# Tuning a minibinder against a haem-binding domain protein

A phenylalanine in one of the target's loops stood out at this site, with a loop, a strand and a helix of the starting binder gathered around its ring. The target was a cytochrome c-552/DMSO reductase-like haem-binding domain-containing protein from a candidate division KSB1 bacterium, and the binder was a 65-residue miniprotein.

Target sequence: MQKKWRLLIPGAVLLLFALGCGSGELPTAVEQPQQLYAPFLKSAQDIPVLDGRADDKAWQSAPVYRVFLDNKNGGLGLPAQGILVNLQAVWWKVIVDTTHVDSTRIDTTFASYIGIHASWPDPDKSLAHEPWSFNPADATWSQGTQGSDWLLLVWTSFADDTDLWYWDAATTNPMGYFQDMVLEGYDTGNDIEPLFVRVDGLNFFNDTPTAQNTWDPNHDNNNTPSSSDDRPKFAWKNDPSTTPPGLPPVYSSADENRQFLLESEAVSLATSAYANPTSAVTVPSVLLQEPSGGSADIRCYGRHENGKWTLEFARIAKASDNSDVVFNPSTRFFSQSFSMALGNNTAGAFDGDLAKITVNNIVYLTFEFRR

Starting binder: MELSDKDTIFVQVAEEGDIIKLKVLLNGKRYSITFDKNDVDKNLEVSEGLSKEDAKELIKEIFLD

Predicted starting complex, target first:
């Protein structure tokens, strides 16, 4: 019996990685693996816990793949010399059904899952998204220009559709998910697919026009064409449980839970604790709610510690939405490919021209074969 | 076509009813193969630069007989 091994990098191959931390040098002297390889996790105990601490046993057996993102296009807030993103992937199966066919045979149905770890250096976390500031001198509101940290995966798959996975420190991470979107008609010249861009403020959530957005802008245009009287639509109410009672929550750039407004805690500005401010105050521009249905398919937790972001995320291999990328790890040599973009303290990925996110740094995600 | 340890191969697969569509990146060259999963010779379509005989061998390698 002849055994074919597709091991591009056996465990005996020594890869010298240049250590770029603190120096800005790239690990150009080290031969990188040709693929992001996902080993199969045989035990339920090895399934990653999505807590943003890439110390799970699952990641110890997964080869590290590094993606270099240069800053040639500018505008993403990346270092001038570029940045390396460390990637690891794993996959596993869970039992979803067991059926007795007869007295001696059991049929078992499995669902496959993909897990990914991503980490990159970021000396400061950026959780703000264009917060509102009140100027007491003229009694006006204005939005800041602060962006957030974000990661975009652009799947270059079989079909003409381009599946997008979007993580944002301000708009998705607090609710524990990646936004799963599609960019239809991306290859049709200069047109952005109409479903993708046709609706004010909703273009980058699920393409179905629904009330199931997990993120909405907190913005009131005051029914005027001028932006000079724009203001937040909602703010916090007083919290009767505080000491002393009735203090409002306060915006804080240092508090991860005070840079967004939950829909459940929001009241109209006029009835809020911020209805008639007498000093400078700040109100979030982001309304959040728990994701549901298809928008909850990619669970994620991102953690910023020790000058880096660490993301752990997972999705079922075949989601229910027909626009989602599909993974078939039970097909030999199966792969999917993606490119990525990363923003550091900048406008979200969808404020820019996504048509310019190229496939120059294609990552081939491959899997330890399991039938 | 028989694959060796020197070959680099990536496969994407889609299934629409009984029709399987493959995109194959083999050693930097792209191929497409479309076939009926119940009968490989039925409706076998292959991209330029790949013979039907080679495509059948790739299908065999990918699906392990």
């Amino acid at each position: 019996m002849q055994k074919k091994w597709r091991l591009l990098i056996p465990g005996a191959v020594l890869l010298l990685f240049a250590l770029g931390c603190g120096s800005g040098e790239l690990p150009t002297a080290v031969e990188q693996p040709q693929q992001l390889y996902a080993p199969f996790l045989k035990s339920a105990q090895d399934i990653p816990v999505l807590d943003g601490r890439a110390d799970d046993k699952a990641w110890q057996s997964a080869p590290v793949y590094r993606v270099f993102l240069d800053n040639k296009n500018g505008g993403l807030g990346l270092p001038a010399q570029g940045i390396l993103v460390n990637l690891q992937a794993v996959w596993w199966k869970v039992i979803v059904d067991t059926t007795h066919v007869d007295s001696t045979r059991i049929d078992t149905t499995f669902a496959s899952y993909i897990g990914i770890h991503a980490s990159w250096p970021d000396p400061d976390k950026s959780l703000a998204h264009e917060p509102w500031s009140f100027n007491p001198a003229d009694a006006t509101w204005s939005q800041g220009t602060q962006g957030s940290d974000w990661l975009l995966l652009v799947w270059t798959s079989f079909a003409d559709d381009t599946d997008l996975w979007y993580w944002d420190a301000a708009t998705t991470n607090p609710m524990g998910y990646f936004q799963d979107m599609v960019l239809e008609g991306y290859d049709t010249g200069n047109d952005i697919e109409p479903l993708f861009v046709r609706v004010d403020g909703l273009n980058f959530f699920n393409d179905t026009p629904t009330a199931q957005n997990t993120w909405d802008p907190n913005h009131d245009n005051n029914n005027t064409p001028s932006s000079s009287d724009d203001r937040p639509k909602f703010a916090w109410k007083n919290d009767p449980s505080t000491t002393p009672p009735g203090l409002p929550p306060v915006y804080s750039s240092a508090d991860e839970n005070r840079q967004f407004l939950l829909e459940s805690e929001a009241v109209s500005l006029a009835t809020s604790a911020y209805a008639n401010p007498t000093s400078a105050v700040t109100v979030p521009s982001v309304l959040l709610q728990e994701p549901s249905g298809g928008s909850a398919d990619i669970r994620c937790y991102g953690r910023h510690e020790n000058g880096k972001w660490t993301l752990e995320f997972a999705r079922i291999a075949k989601a229910s939405d027909n626009s989602d990328v599909v993974f078939n790890p039970s097909t030999r040599f199966f792969s999917q490919s993606f490119s990525m973009a990363l923003g550091n303290n900048t406008a979200g990925a969808f404020d820019g021209d996504l048509a310019k996110i190229t496939v120059n740094n294609i990552v081939y995600l491959t899997f330890e074969f399991r039938r | 076509m028989e694959l060796s340890d020197k070959d680099t191969i990536f496969v994407q697969v889609a299934e629409e009813g009984d029709i399987i569509k493959l995109k194959v990146l083999l050693n930097g060259k792209r191929y497409s193969i479309t076939f009926d999963k119940n009968d490989v010779d039925k409706n076998l379509e292959v991209s330029e630069g790949l013979s039907k005989e080679d495509a059948k061998e790739l299908i065999k390698e990918i699906f392990l007989d």

That phenylalanine was Phe333. The binder's first strand formed backbone hydrogen bonds with it and with target Ser335, while its helix met target Arg332. All structures here were predicted, and all outcomes were computed from their interfaces rather than measured. Each candidate was made from, and compared with, the working design, meaning the best one up to that point.

## Aspartate in place of Val13

Aspartate in place of the binder's Val13 sent computed binding sharply down. The valine, on the first strand, had rested against target Asn328, Thr331 and Phe334, whereas the candidate could not be placed reliably. Partly burying a charge there was probably too costly.

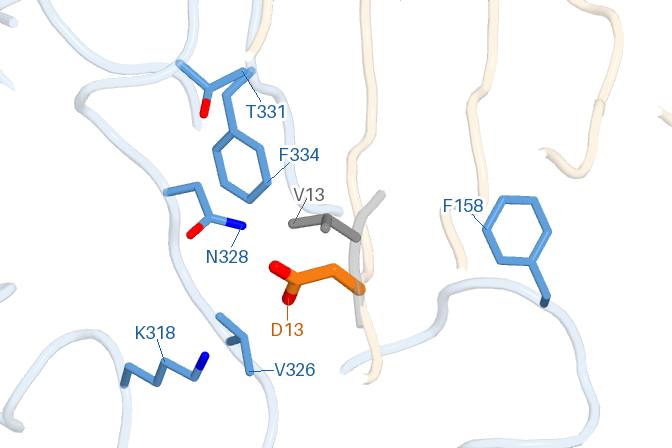
Aspartate in place of Val13, with the old side chain gray, the new one orange and target residues, including Asn328, Thr331 and Phe334, blue. Here and below, any dashes link polar atoms that lie close in one sampled model; the description keeps to bonds found in a majority of the models.

## Lysine in place of Ala14, threonine in place of Asp65

With lysine in place of Ala14 and threonine in place of Asp65, computed binding went up, and this became the working design. On the first strand, Lys14 kept alanine's contact with target Phe158 and added a salt bridge to target Asp160. Binder Lys23 also gained one, to target Asp191.

Lysine suits such a spot because its hydrocarbon stem can lie along a ring while its tip reaches an acid. Position 65, at the binder's end, made no lasting contact either way, but the two mutations were never tested separately.

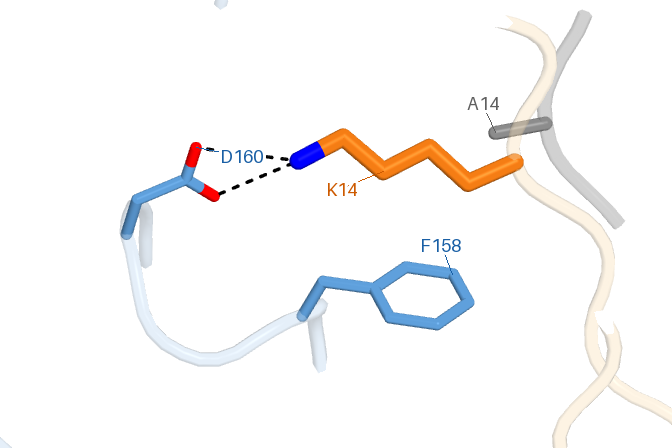
Lysine in place of Ala14, with target Phe158 and Asp160.

## Glutamine in place of Ile62, serine in place of Leu64

Glutamine in place of Ile62, together with serine in place of Leu64, brought computed binding far down. Ile62, in the helix, had touched target Phe333 and shared a backbone hydrogen bond with Arg332. Leu64, just beyond it, had leaned on target Arg332, Phe369 and Arg371. No dependable binding arrangement emerged afterwards, suggesting that at least one of these hydrophobic side chains was needed.

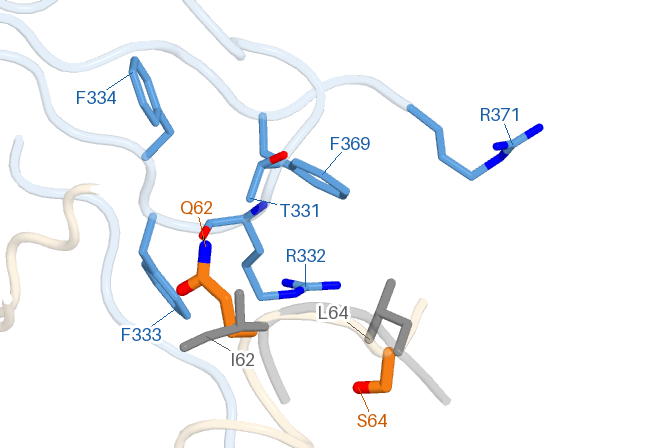
Glutamine in place of Ile62 and serine in place of Leu64, near target Arg332, Phe333, Phe369 and Arg371.

## Isoleucine in place of Phe10

Isoleucine in place of Phe10 raised computed binding and was carried forward. The first-strand phenylalanine had touched target Pro33, Gln35, Ser335, Tyr364 and Thr366, of which isoleucine kept only Gln35 and Tyr364. Binder Gln12 picked up a contact with target Ser335, but contacts alone did not explain the gain. Isoleucine's branched side chain favors strands and may have steadied this one.

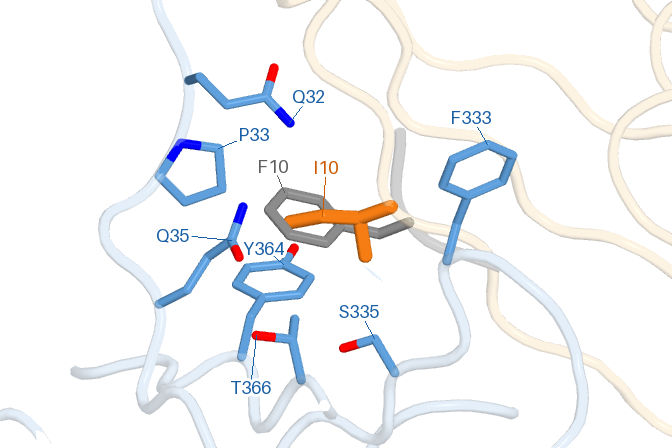
Isoleucine in place of Phe10, among target Pro33, Gln35, Ser335, Tyr364 and Thr366.

## Lysine in place of Glu61

When the helix carried lysine in place of Glu61, computed binding fell steeply. Glutamate had held target Arg332 through a salt bridge and a backbone hydrogen bond. Lysine made neither and lay against target Phe333, and the binder shifted. Bringing a positive charge up to an arginine was the likely problem.

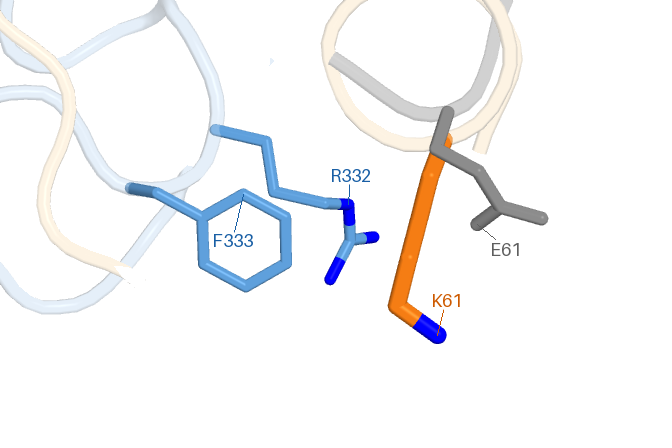
Lysine in place of Glu61, beside target Arg332 and Phe333.

## Proline in place of Val46

Proline in place of Val46 lowered computed binding. Neither residue at this binder loop position touched the target consistently, so the contacts offered no explanation. Proline restricts the backbone and may have strained the loop.

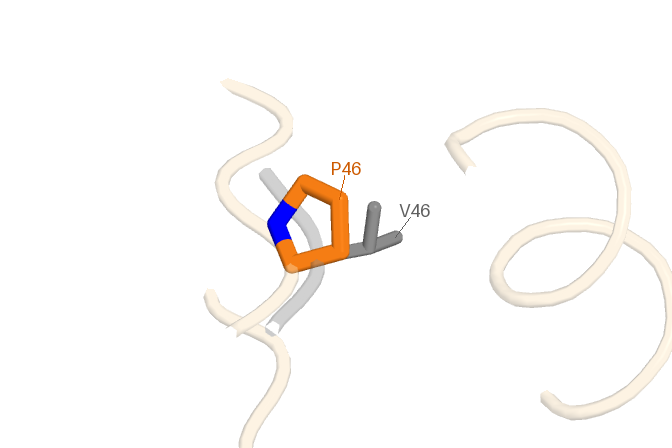
Proline in place of Val46, with no target residue near enough to show.

## Glutamate in place of Thr8

With glutamate in place of Thr8, computed binding rose, and the mutation joined the working design. Threonine, in the loop before the first strand, had simply touched target Gln32. Glutamate kept that contact and added a backbone hydrogen bond to it. Binder Leu25 also gained a backbone hydrogen bond to Gln32, and binder Ile10 reached target Pro33. The benefit seemed to come from better seating of this whole edge, since no new salt bridge appeared.

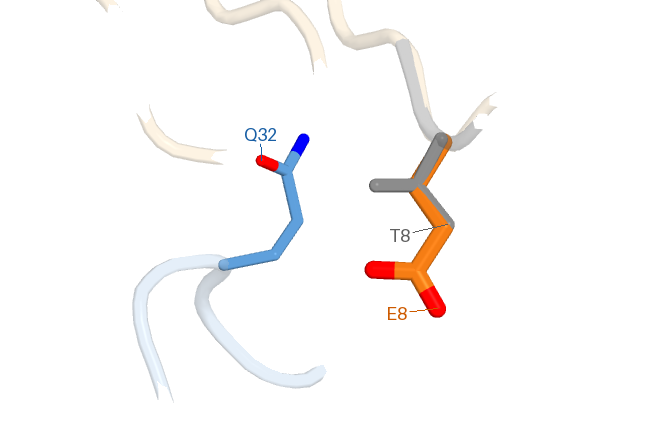
Glutamate in place of Thr8, next to target Gln32.

## Asparagine in place of Glu8, glutamine in place of Ile10

Combining asparagine in place of Glu8 with glutamine in place of Ile10 drove computed binding down heavily. Asn8 only grazed target Pro33 and Gln35, and both it and binder Leu25 were left without their bonds to target Gln32. Gln10 hydrogen-bonded to target Ser335 but gave up isoleucine's contacts with Pro33 and Gln35. The new bond apparently could not repay a looser hold on that target loop, though neither mutation could be blamed alone.

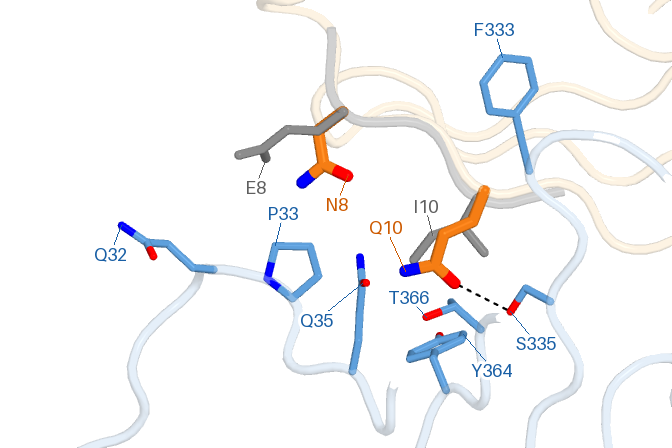
Asparagine in place of Glu8 and glutamine in place of Ile10, with target Gln32, Pro33, Gln35, Ser335 and Tyr364.

## Leucine in place of Glu8

Leucine in place of Glu8 caused a large drop in computed binding. Where glutamate had sat bonded to target Gln32, the prediction no longer settled on a trustworthy complex. Since threonine had also been workable, this loop position may prefer a polar side chain.

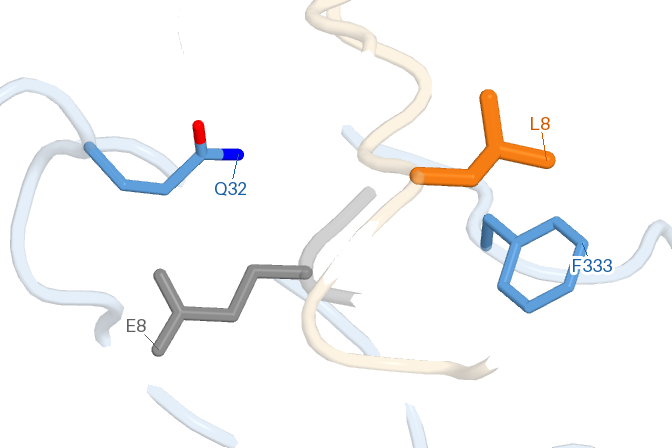
Leucine in place of Glu8, overlaid on the earlier design's pose near target Gln32 and Phe333.

## Asparagine in place of Arg30, glutamine in place of Glu61

For the candidate with asparagine in place of Arg30 and glutamine in place of Glu61, computed binding went down. Position 30, on the binder's third strand, had no persistent target contact before or after. Gln61 preserved the backbone hydrogen bond to target Arg332 but lost the salt bridge. That loss was a plausible cause, although an effect of Asn30 could not be excluded.

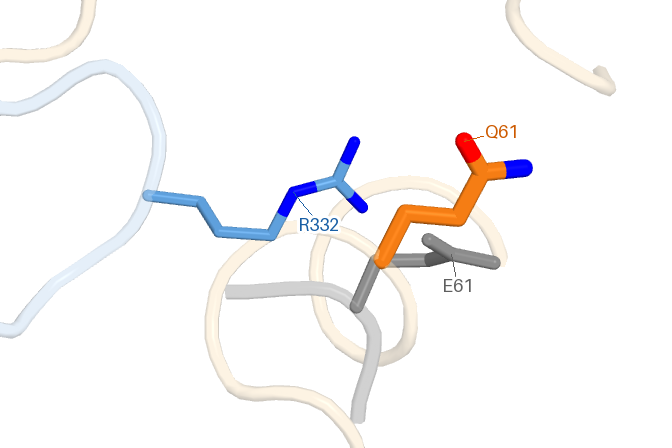
Glutamine in place of Glu61, beside target Arg332.

## Tyrosine in place of Gln12

Tyrosine in place of Gln12 cut computed binding severely. From the first strand, glutamine had hydrogen-bonded to target Ser157 and Ser337. Tyrosine kept only the Ser337 bond, while reaching target Leu195 and Gln336. The binder moved, its Glu8 losing the bond to target Gln32 and its Ile10 leaving target Pro33 and Gln35. The ring seemed to gain local contact at the expense of the wider fit.

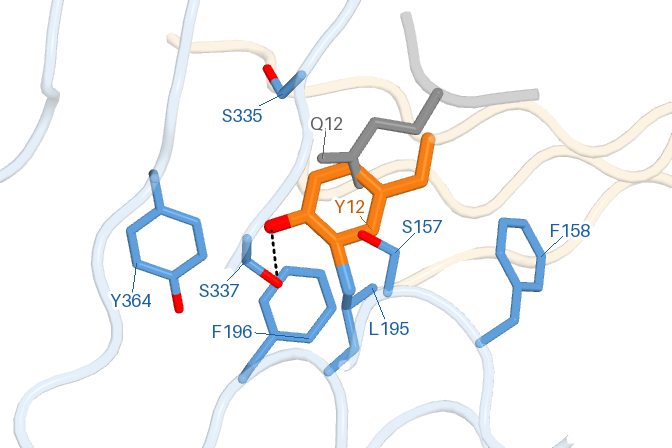
Tyrosine in place of Gln12, among target Ser157, Phe158, Leu195, Ser335 and Ser337.

## Lysine in place of Gln12

With lysine in place of Gln12, computed binding again went far down. Lysine still touched target Phe158 and bonded to Ser337 but, like tyrosine, made no bond to Ser157. Glutamine's amide can both donate and accept hydrogen bonds, and its shape probably suited bridging these serines.

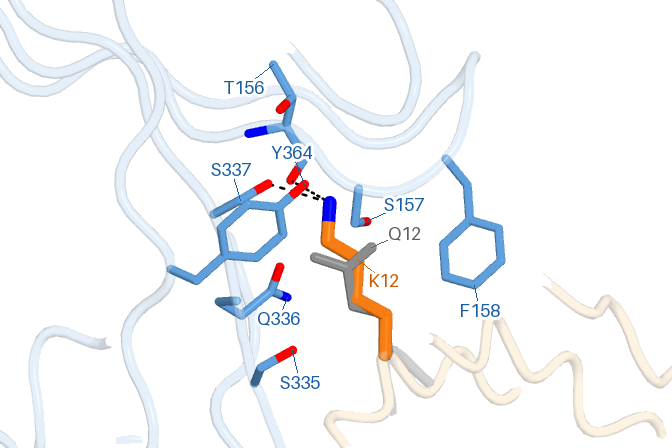
Lysine in place of Gln12, with target Ser157, Phe158 and Ser337.

## Arginine in place of Glu61

Arginine in place of Glu61 pushed computed binding down sharply. It merely brushed target Arg332 and Phe333, with both the salt bridge and the backbone hydrogen bond gone. Alongside the lysine result and the milder loss in the glutamine candidate, this pointed to a preference for negative charge here.

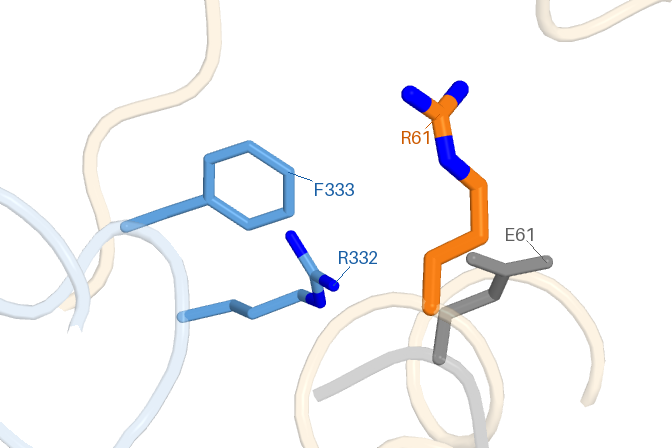
Arginine in place of Glu61, near target Arg332 and Phe333.

## Arginine in place of Ile10

Putting arginine in place of Ile10 made computed binding plunge. Arginine lay against target Ser335 and Tyr364, abandoning Pro33 and Gln35. The binder shifted, and its Glu8 and Gln12 lost their bonds to target Gln32 and Ser157, respectively. A patch that accepted phenylalanine and isoleucine appeared poorly suited to a long, charged side chain.

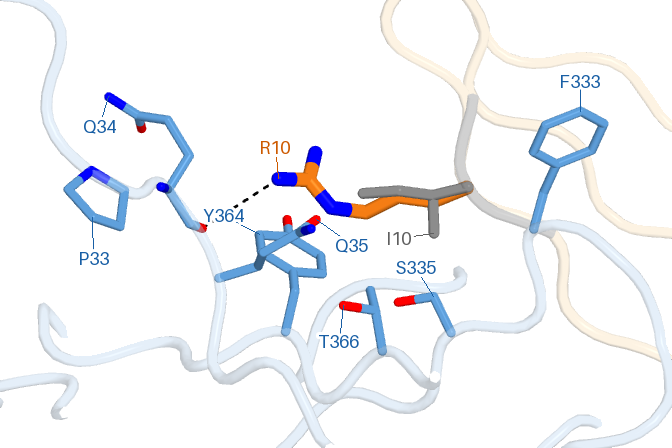
Arginine in place of Ile10, among target Pro33, Gln35, Ser335 and Tyr364.

## Threonine in place of Lys23

Threonine in place of Lys23 took computed binding down a long way. From the second strand, lysine had rested on target Phe158 and hydrogen-bonded to the backbone of Ser157. Threonine kept the ring contact but was presumably too short to make the bond. Binder Gln12 lost its own bond to Ser157 too, suggesting that these interactions supported each other.

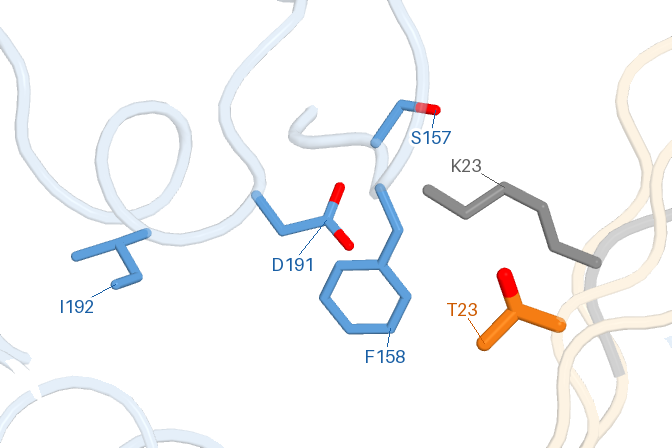
Threonine in place of Lys23, with target Ser157, Phe158, Asp191 and Ile192.

## Arginine in place of both Val11 and Leu25

With arginine in place of both Val11 and Leu25, computed binding dropped greatly. Val11 had paired the first strand's backbone with target Phe333 and Ser335, and Leu25, on the second strand, had nestled against target Gln32 and Pro33. The candidate had no convincing placement on the target. Bulky, charged side chains may have disrupted that close approach, but their separate effects remained unknown.

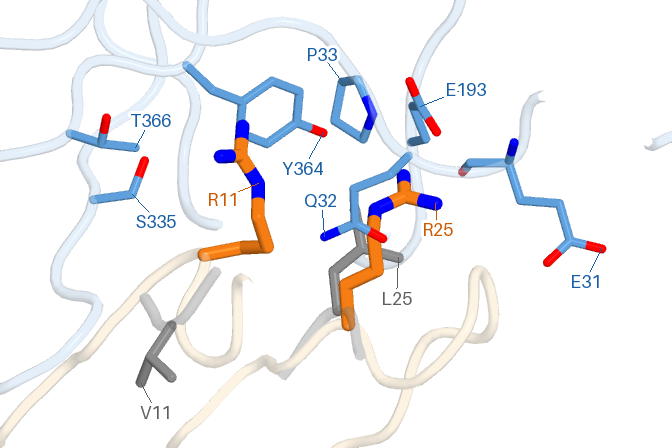
Arginine in place of Val11 and Leu25, overlaid on the earlier design's pose near target Gln32, Pro33, Ser335 and Tyr364.

## The final design

The best design carried glutamate in place of Thr8, isoleucine in place of Phe10, lysine in place of Ala14 and threonine in place of Asp65. Its computed binding was far above that of the start, and its interface was predicted with confidence.

Final binder: MELSDKDEIIVQVKEEGDIIKLKVLLNGKRYSITFDKNDVDKNLEVSEGLSKEDAKELIKEIFLT

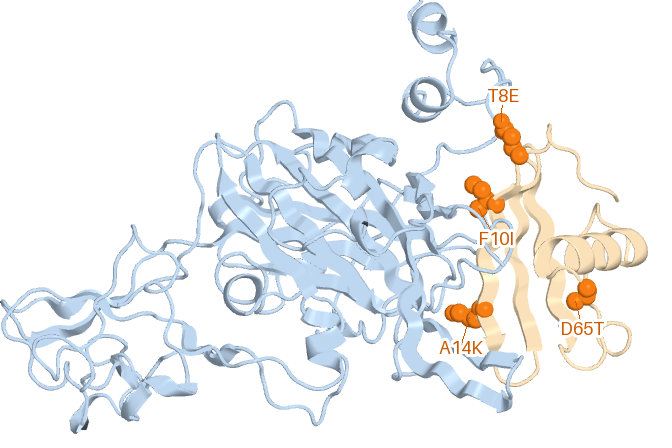
The final complex, with the target pale blue, the binder pale orange and side chains that differ from the start as orange spheres.

## What this target wants from a binder

The predictions favored a strand paired through Val11 with the backbone of target Phe333 and Ser335. Along that strand, they preferred branched hydrophobic residues at positions 10, 11 and 13, and glutamine at 12 between target Ser157 and Ser337. Lysine at 14 fitted beside target Phe158 and ultimately formed salt bridges with Asp160 and Asp161.

Around the strand, they favored glutamate at 8 and leucine at 25 against target Gln32, and lysine at 23 reaching target Ser157. Near the binder's end, they favored an acid at 61 for target Arg332, with hydrophobic residues at 62 and 64 against target Phe333 and Phe369.

The predictions argued against positive charge at binder position 61, polar or charged replacements at the hydrophobic positions, leucine at 8, tyrosine or lysine at 12, a short side chain at 23 and proline at 46. Extra contacts at one position were a poor guide to computed binding when the rest of the interface loosened.